Reading the interface of a minibinder against an acyl-CoA dehydrogenase domain

The starting design is a 72-residue minibinder that lays its first two helices against a largely helical face of an acyl-CoA dehydrogenase/oxidase C-terminal domain-containing protein. Nothing here is measured in a laboratory: structures and binding effects alike are computational predictions.

Target: MRVGSSVAAMIAGVAQAAFEAAMAYSKERVAFGRPICKFQVNRFKLVEMGMMVETSKLLVYKAAWLCDQKRPFAKEASMAKLFASEAACRITGQAVQLHGGYGYMKEYPVERYFRDARAGTIFEGTSEIQHEVIARLMGI

Starting binder: MSRELFIMIFKEILEIAEEYVAGRMNLSFEDKILLRDIIGRMIRYVPDELYPRGKKLYDKLNEEVERERRRR

The two are predicted to dock like this:
């Protein structure tokens, strides 16, 4: 269970790094005379990324808090890992799209974060396996 | 994300709010705002039996966030 919590925290960190890179790029990159973060479609994407990062961190925090309280936390650790893995993959994918061709060709940090997010999901099992672990721990 | 997982995540988020309101867990001002906002976005898509629980926690968090904001 501690391994699952540590992996979830690591994956949330990858998601945060990818989000921060996307934010920085969107403020610096200009299109049509404006930073691309000023266009509504990109603003909505950035808000959604930020929300997924913070939700991942809260779930990781809850699992750690339960552990510190000497309370069962296996379910919460698995849920944190599952959500953080899905968030990291979505955020890094969106960050690569936001960077456009430069995200692929120049080996920008966001491309490495995308590969790391995929490795995280394979390393700890698939989403379906985590759903089964969580369901069993809930008694269903 | 499946509906079942969405509901489970929502319940976990509500439990964070409950532990905070009960005084057993501490949250920064920024985390209280985030928690309120997450509950508010998810509550529209949850089963009817979870809505009153979520609404109560949202309103409590919102009151505390707005009170603290006025002090700042």
């Amino acid at each position: 269970m501690r391994v699952g919590s540590s992996v979830a925290a690591m994956i949330a960190g990858v998601a945060q790094a990818a989000f921060e890179a996307a934010m920085a790029y969107s403020k610096e990159r200009v299109a049509f005379g404006r930073p691309i973060c000023k266009f509504q479609v990109n603003r909505f994407k950035l808000v959604e990324m930020g929300m997924m990062v913070e939700t991942s961190k809260l779930l990781v925090y809850k699992a750690a808090w339960l552990c510190d309280q000497k309370r069962p936390f296996a379910k919460e650790a698995s849920m944190a890992k599952l959500f953080a893995s899905e968030a990291a993959c979505r955020i890094t994918g969106q960050a690569v799209q936001l960077h456009g061709g430069y995200g692929y060709m120049k080996e920008y940090p966001v491309e490495r974060y995308f590969r790391d997010a995929r490795a995280g999901t394979i390393f700890e099992g698939t989403s379906e396996i985590q759903h089964e672990v969580i369901a069993r721990l809930m008694g269903i | 994300m499946s509906r079942e997982l969405f509901i489970m995540i929502f319940k976990e988020i509500l439990e964070i709010a409950e532990e905070y309101v009960a005084g057993r867990m501490n949250l920064s001002f920024e985390d209280k705002i985030l928690l309120r906002d997450i509950i508010g976005r998810m509550i529209r898509y949850v089963p009817d039996e979870l809505y009153p629980r979520g609404k109560k926690l949202y309103d409590k968090l919102n009151e505390e966030v707005e009170r603290e904001r006025r002090r700042r």

At one end, binder Met1, Leu5, Met8 and Ile9 rest on a nonpolar patch formed by target Leu59, Met79, Leu82, Phe83 and Met138. Further along helix 1, binder Glu12 and Glu15 face target Lys62, Lys75 and Glu76, while binder Ile16 lies against target Leu58 and Lys62. Binder Glu19 and the loop residue Met25 meet the region around target Trp65. From helix 2, binder Leu34, Ile38 and Arg41 cover target Met51, Glu54, Thr55 and Leu58.

Each variant is made from the baseline, the best design so far, and compared with it. Mutations are always in the binder and carry forward only if the variant becomes the baseline.

Problem: Is the variant with Ile9 to Met, Glu12 to Tyr and Asn26 to Tyr predicted to strengthen or weaken binding?

Solution: It is predicted to weaken it. In the baseline, Ile9 packs against target Leu59 and Phe83, Glu12 forms salt bridges with target Lys62 and Lys75, and loop residue Asn26 grazes target Tyr61. The variant cannot be placed confidently, so its contacts are unknown. A bulky ring at 12 may fit poorly, but the three mutations cannot be judged separately.

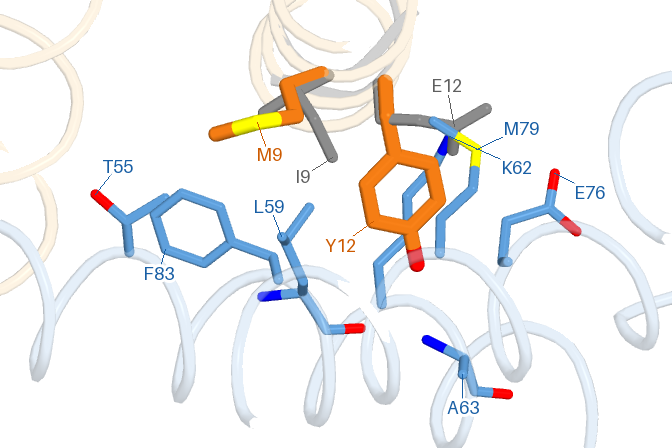
Glu12 to Tyr and Ile9 to Met overlaid on the baseline pose near target Leu59, Lys62 and Phe83, with old side chains gray, new ones orange and target residues blue. The close-ups each come from a single predicted structure, whose polar contacts are dashed; the discussion ignores those that don't recur across predictions.

Problem: Does combining Met1 to Arg, Glu12 to Lys and Leu34 to Met cost us any predicted binding?

Solution: Yes, predicted binding falls, and no reliable pose emerges. Met1 originally covers target Phe83, and Leu34 lies against target Glu54 and Leu58. Lysine at 12 would bring a positive charge toward target Lys62 and Lys75, which suggests repulsion, though the other mutations may contribute.

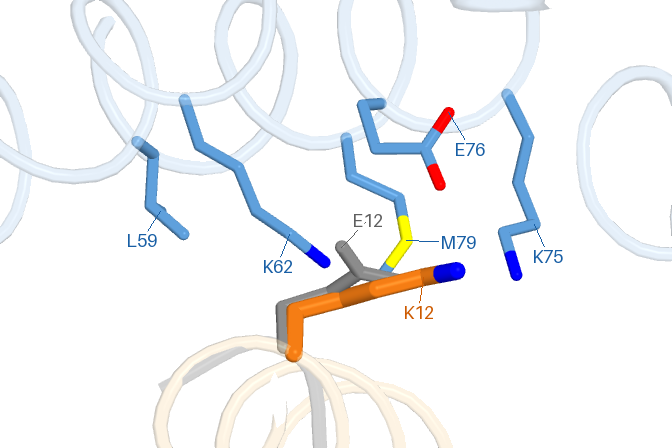
Glu12 to Lys overlaid on the baseline pose, with target Lys62, Lys75 and Glu76.

Problem: Determine whether predicted binding rises after Met25 to Glu.

Solution: No, it falls. From the loop between the helices, Met25 nestles against target Tyr61 and Trp65. The variant's placement is uncertain, but a likely explanation is that these aromatic rings suit methionine's flexible, nonpolar chain better than a carboxylate that prefers water.

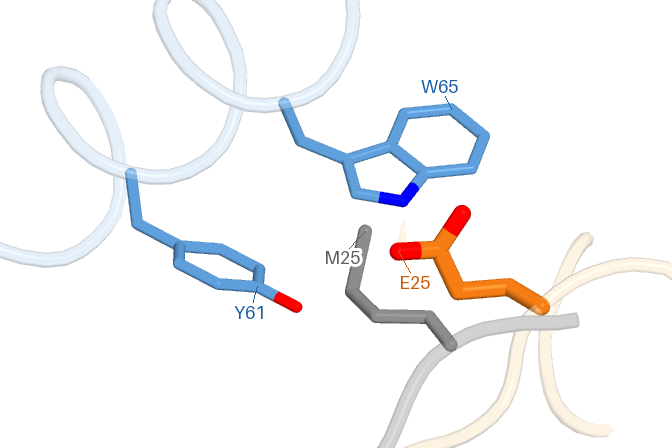
Met25 to Glu beside target Tyr61 and Trp65.

Problem: Would you keep or drop the variant with Glu12 to Arg, Glu15 to Leu and Arg24 to Leu?

Solution: Drop it; predicted binding suffers. Glu12 and Glu15 both pair with target Lys62 in the baseline, while Arg24 only brushes target Trp65. The variant removes these acidic partners and adds a positive charge near the lysine. That could explain the loss, although there is no dependable pose to check.

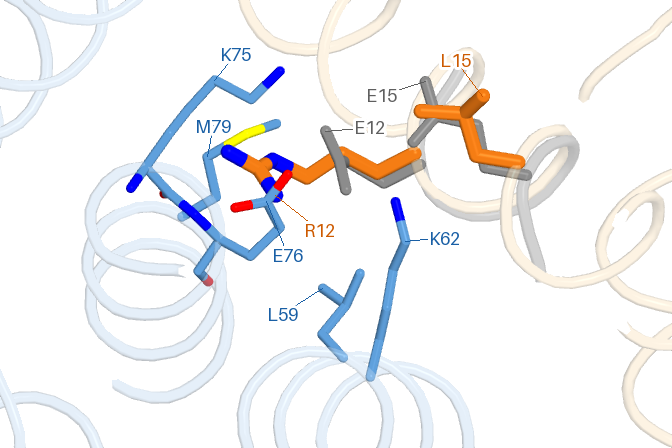
Glu12 to Arg and Glu15 to Leu superimposed on the baseline pose near target Lys62, Lys75 and Glu76.

Problem: Is predicted binding worse or better with Ser2 to Ala?

Solution: Worse, with no settled binding position. Ser2 makes only glancing contact with target His131, so the contacts do not explain the result. A serine just before a helix can cap it with its hydroxyl, which alanine cannot do, but that explanation is a guess.

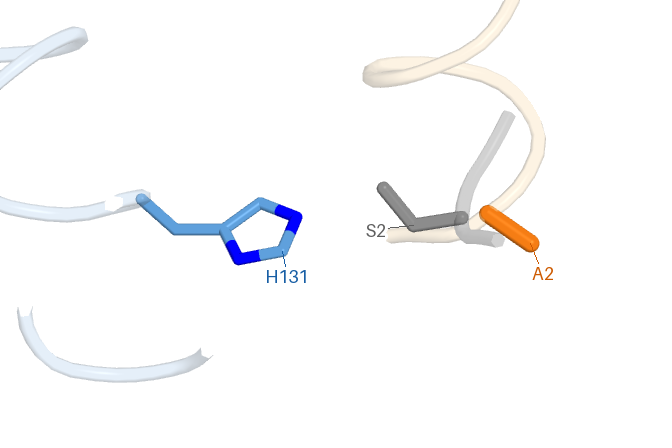
Ser2 to Ala overlaid on the baseline pose beside target His131.

Problem: How is the variant with Ile13 to Thr, Glu15 to Lys and Asp37 to Asn predicted to fare against the baseline?

Solution: It fares worse, and its pose is unresolved. Ile13 lightly touches target Thr55 and Leu59, and Asp37 on helix 2 skims target Met51. Reversing the charge at 15 could suit nearby target Glu76, but it sacrifices the salt bridge with target Lys62. Threonine also offers less nonpolar surface than isoleucine, so blame remains unassigned.

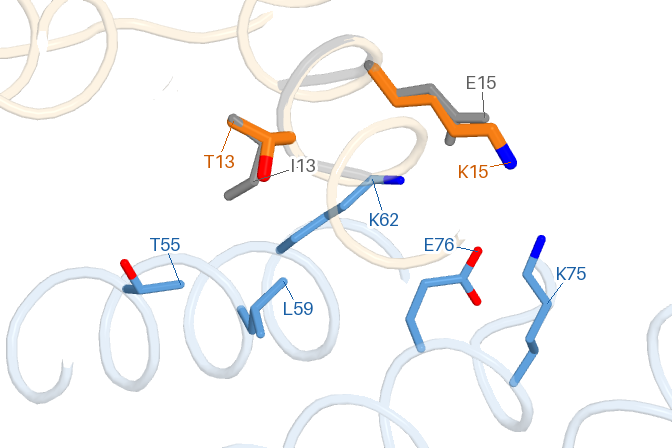
Ile13 to Thr and Glu15 to Lys laid onto the baseline pose, with target Thr55, Leu59, Lys62 and Glu76.

Problem: Is the Met25 to Asp variant predicted to strengthen or weaken binding?

Solution: It is predicted to weaken it, again without a trustworthy pose. Aspartate is shorter than glutamate and offers even less carbon surface in place of methionine's contact with target Tyr61 and Trp65. Both acids lose as single mutations, suggesting that negative charge is a poor match for these rings.

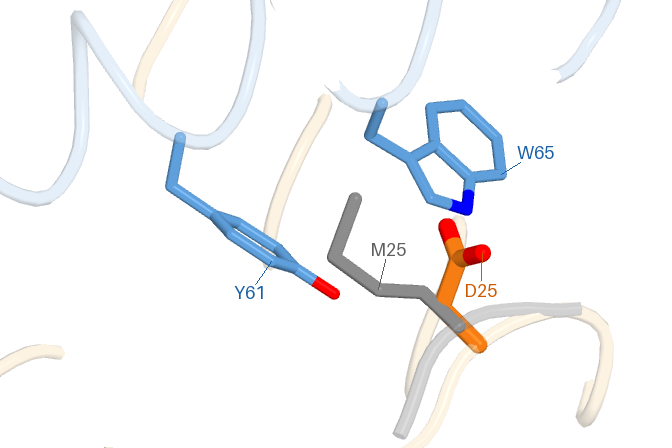
Met25 to Asp next to target Tyr61 and Trp65.

Problem: Is there a predicted cost to combining Ile9 to Leu, Leu34 to Tyr and Arg41 to Gln?

Solution: Yes, binding is predicted to decline. In the baseline these positions contact target Leu59 and Phe83, Glu54 and Leu58, and Met51, respectively. Leucine branches differently from isoleucine and tyrosine needs more room than leucine, so either might disturb packing. With no firm placement, the cause stays open.

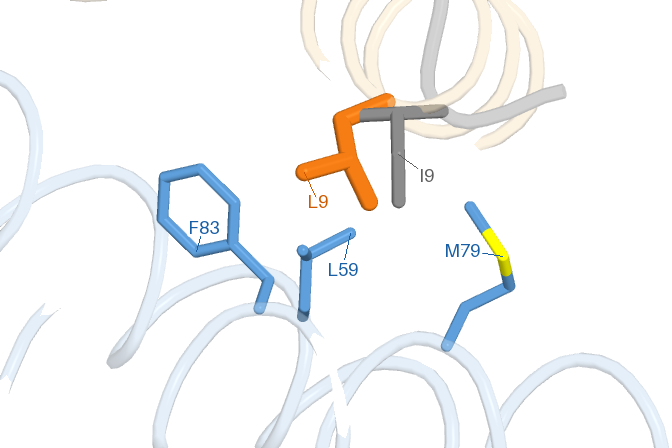
Ile9 to Leu among target Leu59, Met79 and Phe83.

Problem: Determine whether predicted binding rises after Glu12 to Asp, Ile13 to Thr and Met25 to Ile.

Solution: No, it falls, and the new contacts cannot be established. Aspartate keeps the charge at 12 but has less reach toward target Lys62 and Met79. Threonine trims the side chain near target Thr55, and isoleucine puts a stiffer shape beside target Tyr61 and Trp65. Any of these could matter.

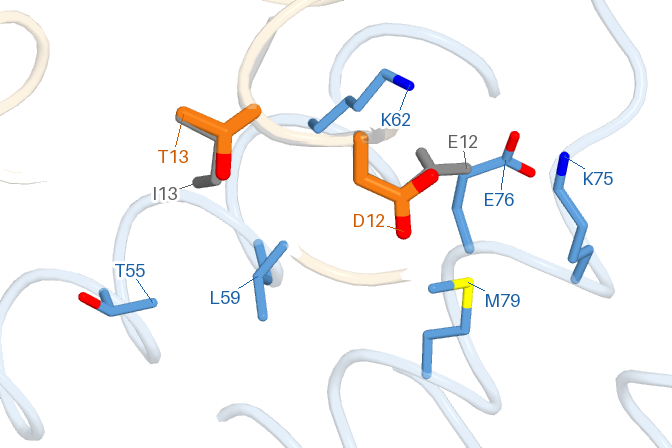
Glu12 to Asp and Ile13 to Thr overlaid on the baseline pose near target Thr55, Lys62 and Met79.

Problem: Would you keep the Glu12 to Gln variant or drop it?

Solution: Keep it; predicted binding improves. Glu12 pairs with target Lys62 and Lys75 and packs against Lys62 and Met79, but it also sits close to the negative charge of target Glu76. Gln12 gives up the salt bridges, hydrogen bonds to Lys62 and packs against target Leu59 and Met79.

A neutral amide of the same length probably avoids repulsion from Glu76 and is easier to bury beside nonpolar residues, while still giving the lysine a partner. A salt bridge is only as useful as its surroundings allow. This variant becomes the baseline.

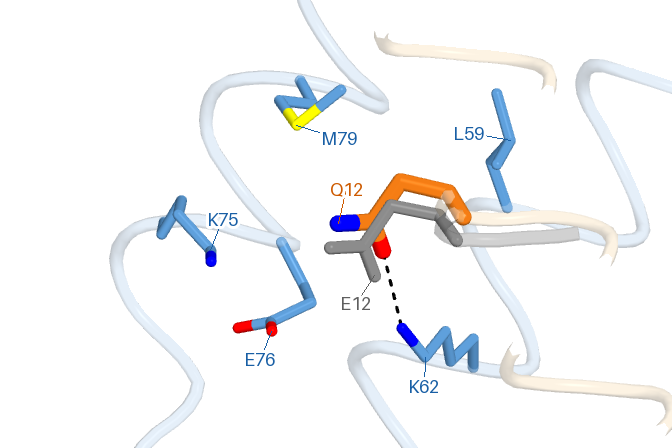
Glu12 to Gln among target Leu59, Lys62, Lys75, Glu76 and Met79.

Problem: Is predicted binding worse or better with Leu5 to Tyr, Glu15 to Asn and Leu27 to Ser?

Solution: Much worse than the Gln12 baseline, with no convincing pose. Leu5 normally meets target Leu82, Glu15 pairs with target Lys62, and loop residue Leu27 grazes target Tyr61. Crowding at 5, lost charge at 15 and a less nonpolar loop are all possible causes.

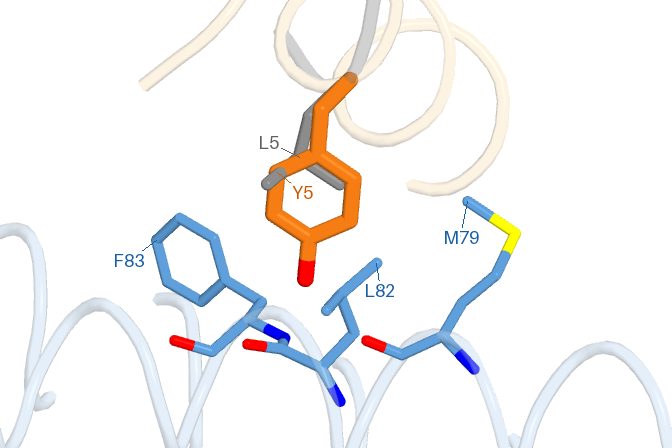
Leu5 to Tyr superimposed on the baseline pose near target Met79, Leu82 and Phe83.

Problem: Briefly, how is the variant with Met1 to Glu, Ile9 to Met and Leu27 to Phe predicted to fare?

Solution: It fares far worse and cannot be positioned reliably. Met1 and Ile9 both rest on target Phe83, so adding charge to one and reshaping the other may disrupt that patch. The larger side chain at 27, near target Tyr61, could also play a part.

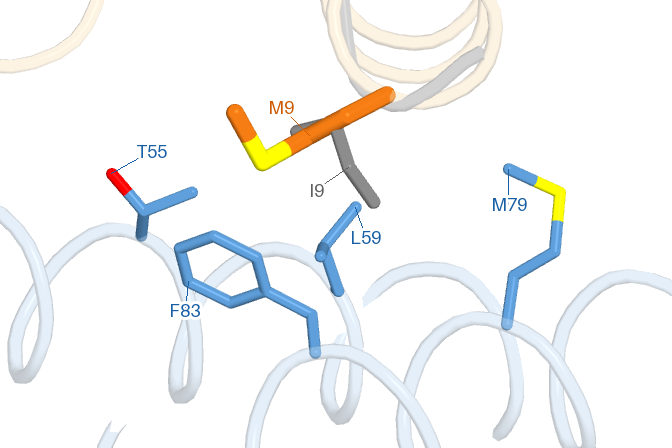
Ile9 to Met overlaid on the baseline pose, with target Thr55, Leu59, Met79 and Phe83.

Problem: Is the variant with Met1 to Phe, Met8 to Val and Gln12 to Ile predicted to strengthen or weaken binding?

Solution: It is predicted to weaken it greatly. All three replacements are nonpolar, yet the pose becomes uncertain. Phenylalanine changes the shape facing target Phe83, valine may fall short of target Met79, and isoleucine cannot reproduce glutamine's hydrogen bond to target Lys62. Their individual effects are unknown.

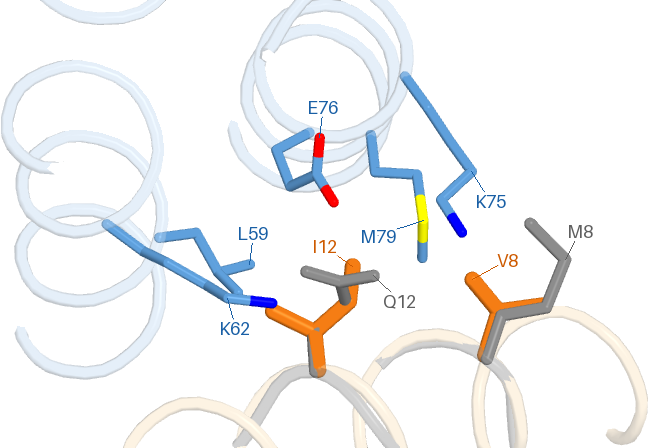
Gln12 to Ile and Met8 to Val laid onto the baseline pose near target Leu59, Lys62 and Met79.

Problem: Does Gln12 to Lys cost us any predicted binding?

Solution: Yes, a great deal, and the model finds no secure placement. Gln12 hydrogen bonds to target Lys62 while lying against Leu59 and Met79. Lysine cannot accept that bond and would probably be repelled by target Lys62 and Lys75, despite the nearby Glu76. Here the mutation stands alone, so the loss belongs to it.

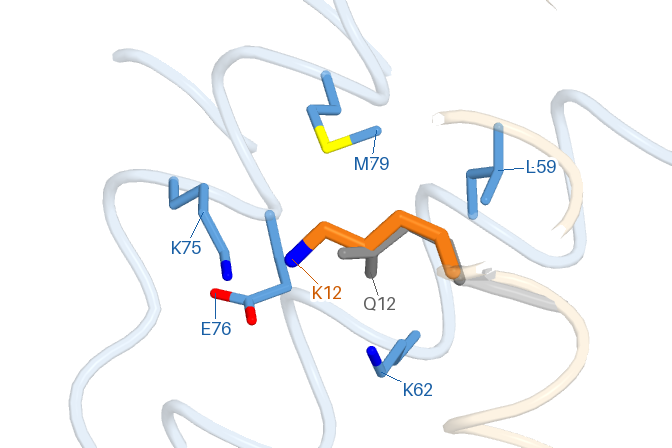
Gln12 to Lys overlaid on the baseline pose, with target Lys62, Lys75, Glu76 and Met79.

Problem: Determine whether predicted binding rises after Leu5 to Tyr, Met8 to Glu and Glu15 to Gln.

Solution: No, it falls sharply, leaving the pose in doubt. The variant alters the nonpolar contacts of Leu5 with target Leu82 and Met8 with target Met79, and removes the charge that pairs Glu15 with target Lys62. Glutamine helps at 12, but this combination cannot tell us its effect at 15.

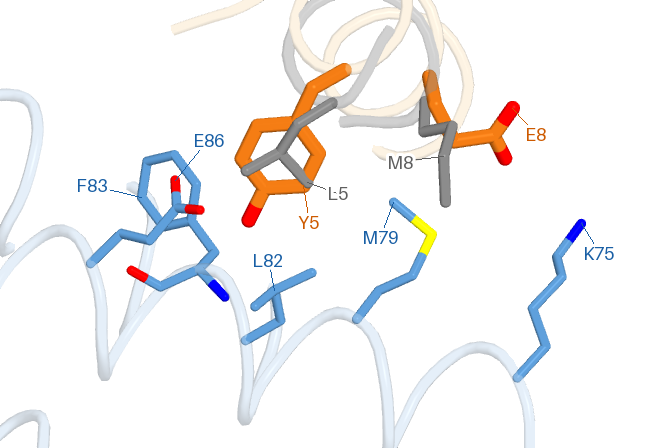
Leu5 to Tyr and Met8 to Glu near target Met79, Leu82, Phe83 and Glu86.

Problem: Would you keep or drop the variant with Met8 to Phe, Glu19 to Thr and Arg24 to Glu?

Solution: Drop it; predicted binding suffers badly. In this baseline, Glu19 and Arg24 both lean on target Trp65, with Glu19 attracted to target Arg71 and Arg24 close to it with the same charge. Glutamate at 24 might ease that repulsion, but threonine forfeits the salt bridge and phenylalanine may crowd target Met79. No reliable pose is available to settle the matter.

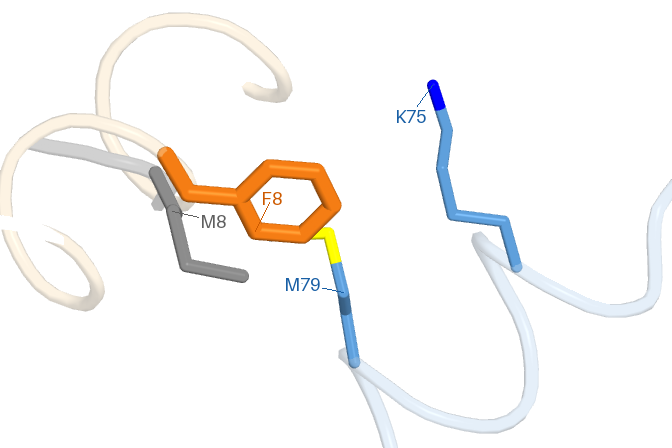
Met8 to Phe superimposed on the baseline pose beside target Lys75 and Met79.

Problem: Is predicted binding worse or better with Gln12 to Asn?

Solution: Worse, and the placement is uncertain. Asparagine keeps the neutral amide but is one carbon shorter. It may be unable to reach target Lys62 while also packing against Leu59 and Met79, and it is generally less comfortable in a helix.

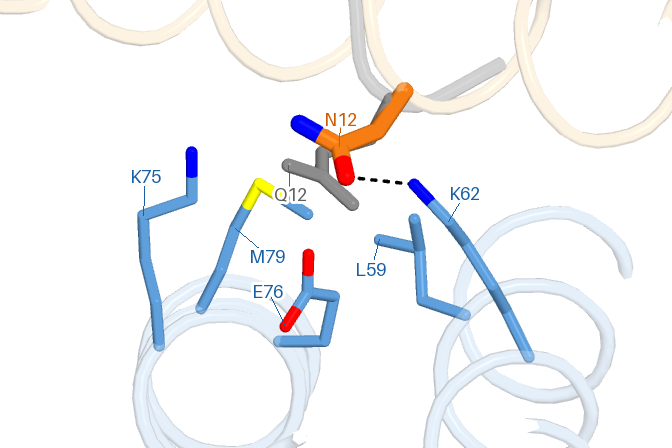
Gln12 to Asn among target Leu59, Lys62 and Met79.

Problem: How is the variant with Lys11 to Glu, Ile13 to Leu and Arg41 to Ser predicted to fare?

Solution: It fares far better and becomes the baseline. Ile13 only skims target Thr55, Leu58 and Leu59, whereas Leu13 packs against Thr55 and Leu58. Ser41 retains contact with target Met51, and position 11 has no consistent target contact before or after.

Elsewhere, binder Leu35 now meets target Leu58, binder Ile38 meets target Glu54, and binder Arg24 no longer crowds the charge of target Arg71. Binder Asp31 does move near the like charge of target Glu54. Better filling at 13 and less bulk at 41 may help the helices settle, but no mutation can be credited alone.

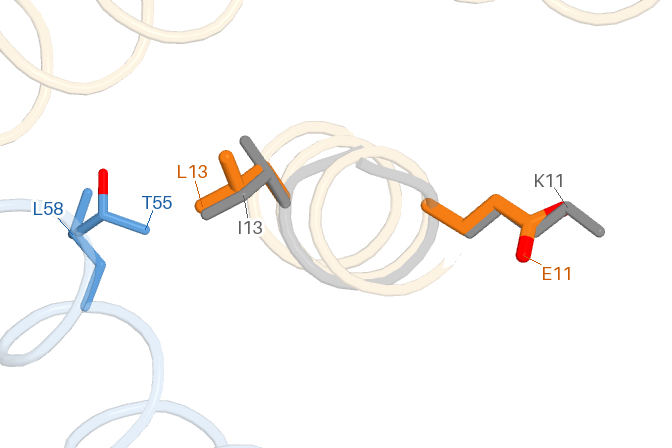
Ile13 to Leu and Lys11 to Glu with target Thr55 and Leu58, the previous binder overlaid on the new pose.

The best design overall carries Lys11 to Glu, Glu12 to Gln, Ile13 to Leu and Arg41 to Ser. It is predicted to bind far better than the start, with a confidently modelled interface.

Final binder: MSRELFIMIFEQLLEIAEEYVAGRMNLSFEDKILLRDIIGSMIRYVPDELYPRGKKLYDKLNEEVERERRRR

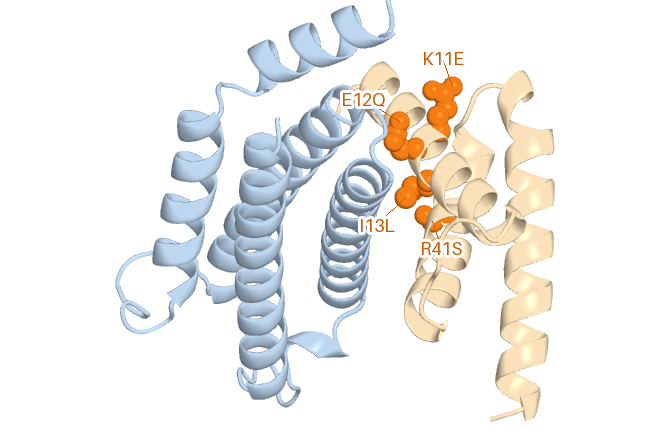
The whole final complex, with the target pale blue, the binder pale orange and side chains that differ from the start as orange spheres.

For this target, the predictions favor nonpolar packing around a carefully sized polar residue. Binder Met1, Leu5, Met8 and Ile9 cover the patch around target Met79, Leu82 and Phe83, with Met8 also reaching Ile134 and Met138. Binder Leu13, Ile16, Leu34, Leu35 and Ile38 supply aliphatic surface over target Glu54, Thr55 and Leu58, and a small Ser41 suffices beside target Met51. Binder Glu15 and Glu19 provide acidic partners for target Lys62 and Arg71. These preferences rest on modelled contacts and combined mutations, so they are provisional.

Single mutations give the clearest guidance. The predictions favor a neutral amide with glutamine's reach at binder position 12, ahead of glutamate, asparagine or lysine. They favor keeping methionine at 25 and avoiding acids against target Tyr61 and Trp65, and they prefer serine to alanine at position 2, even though it scarcely touches the target.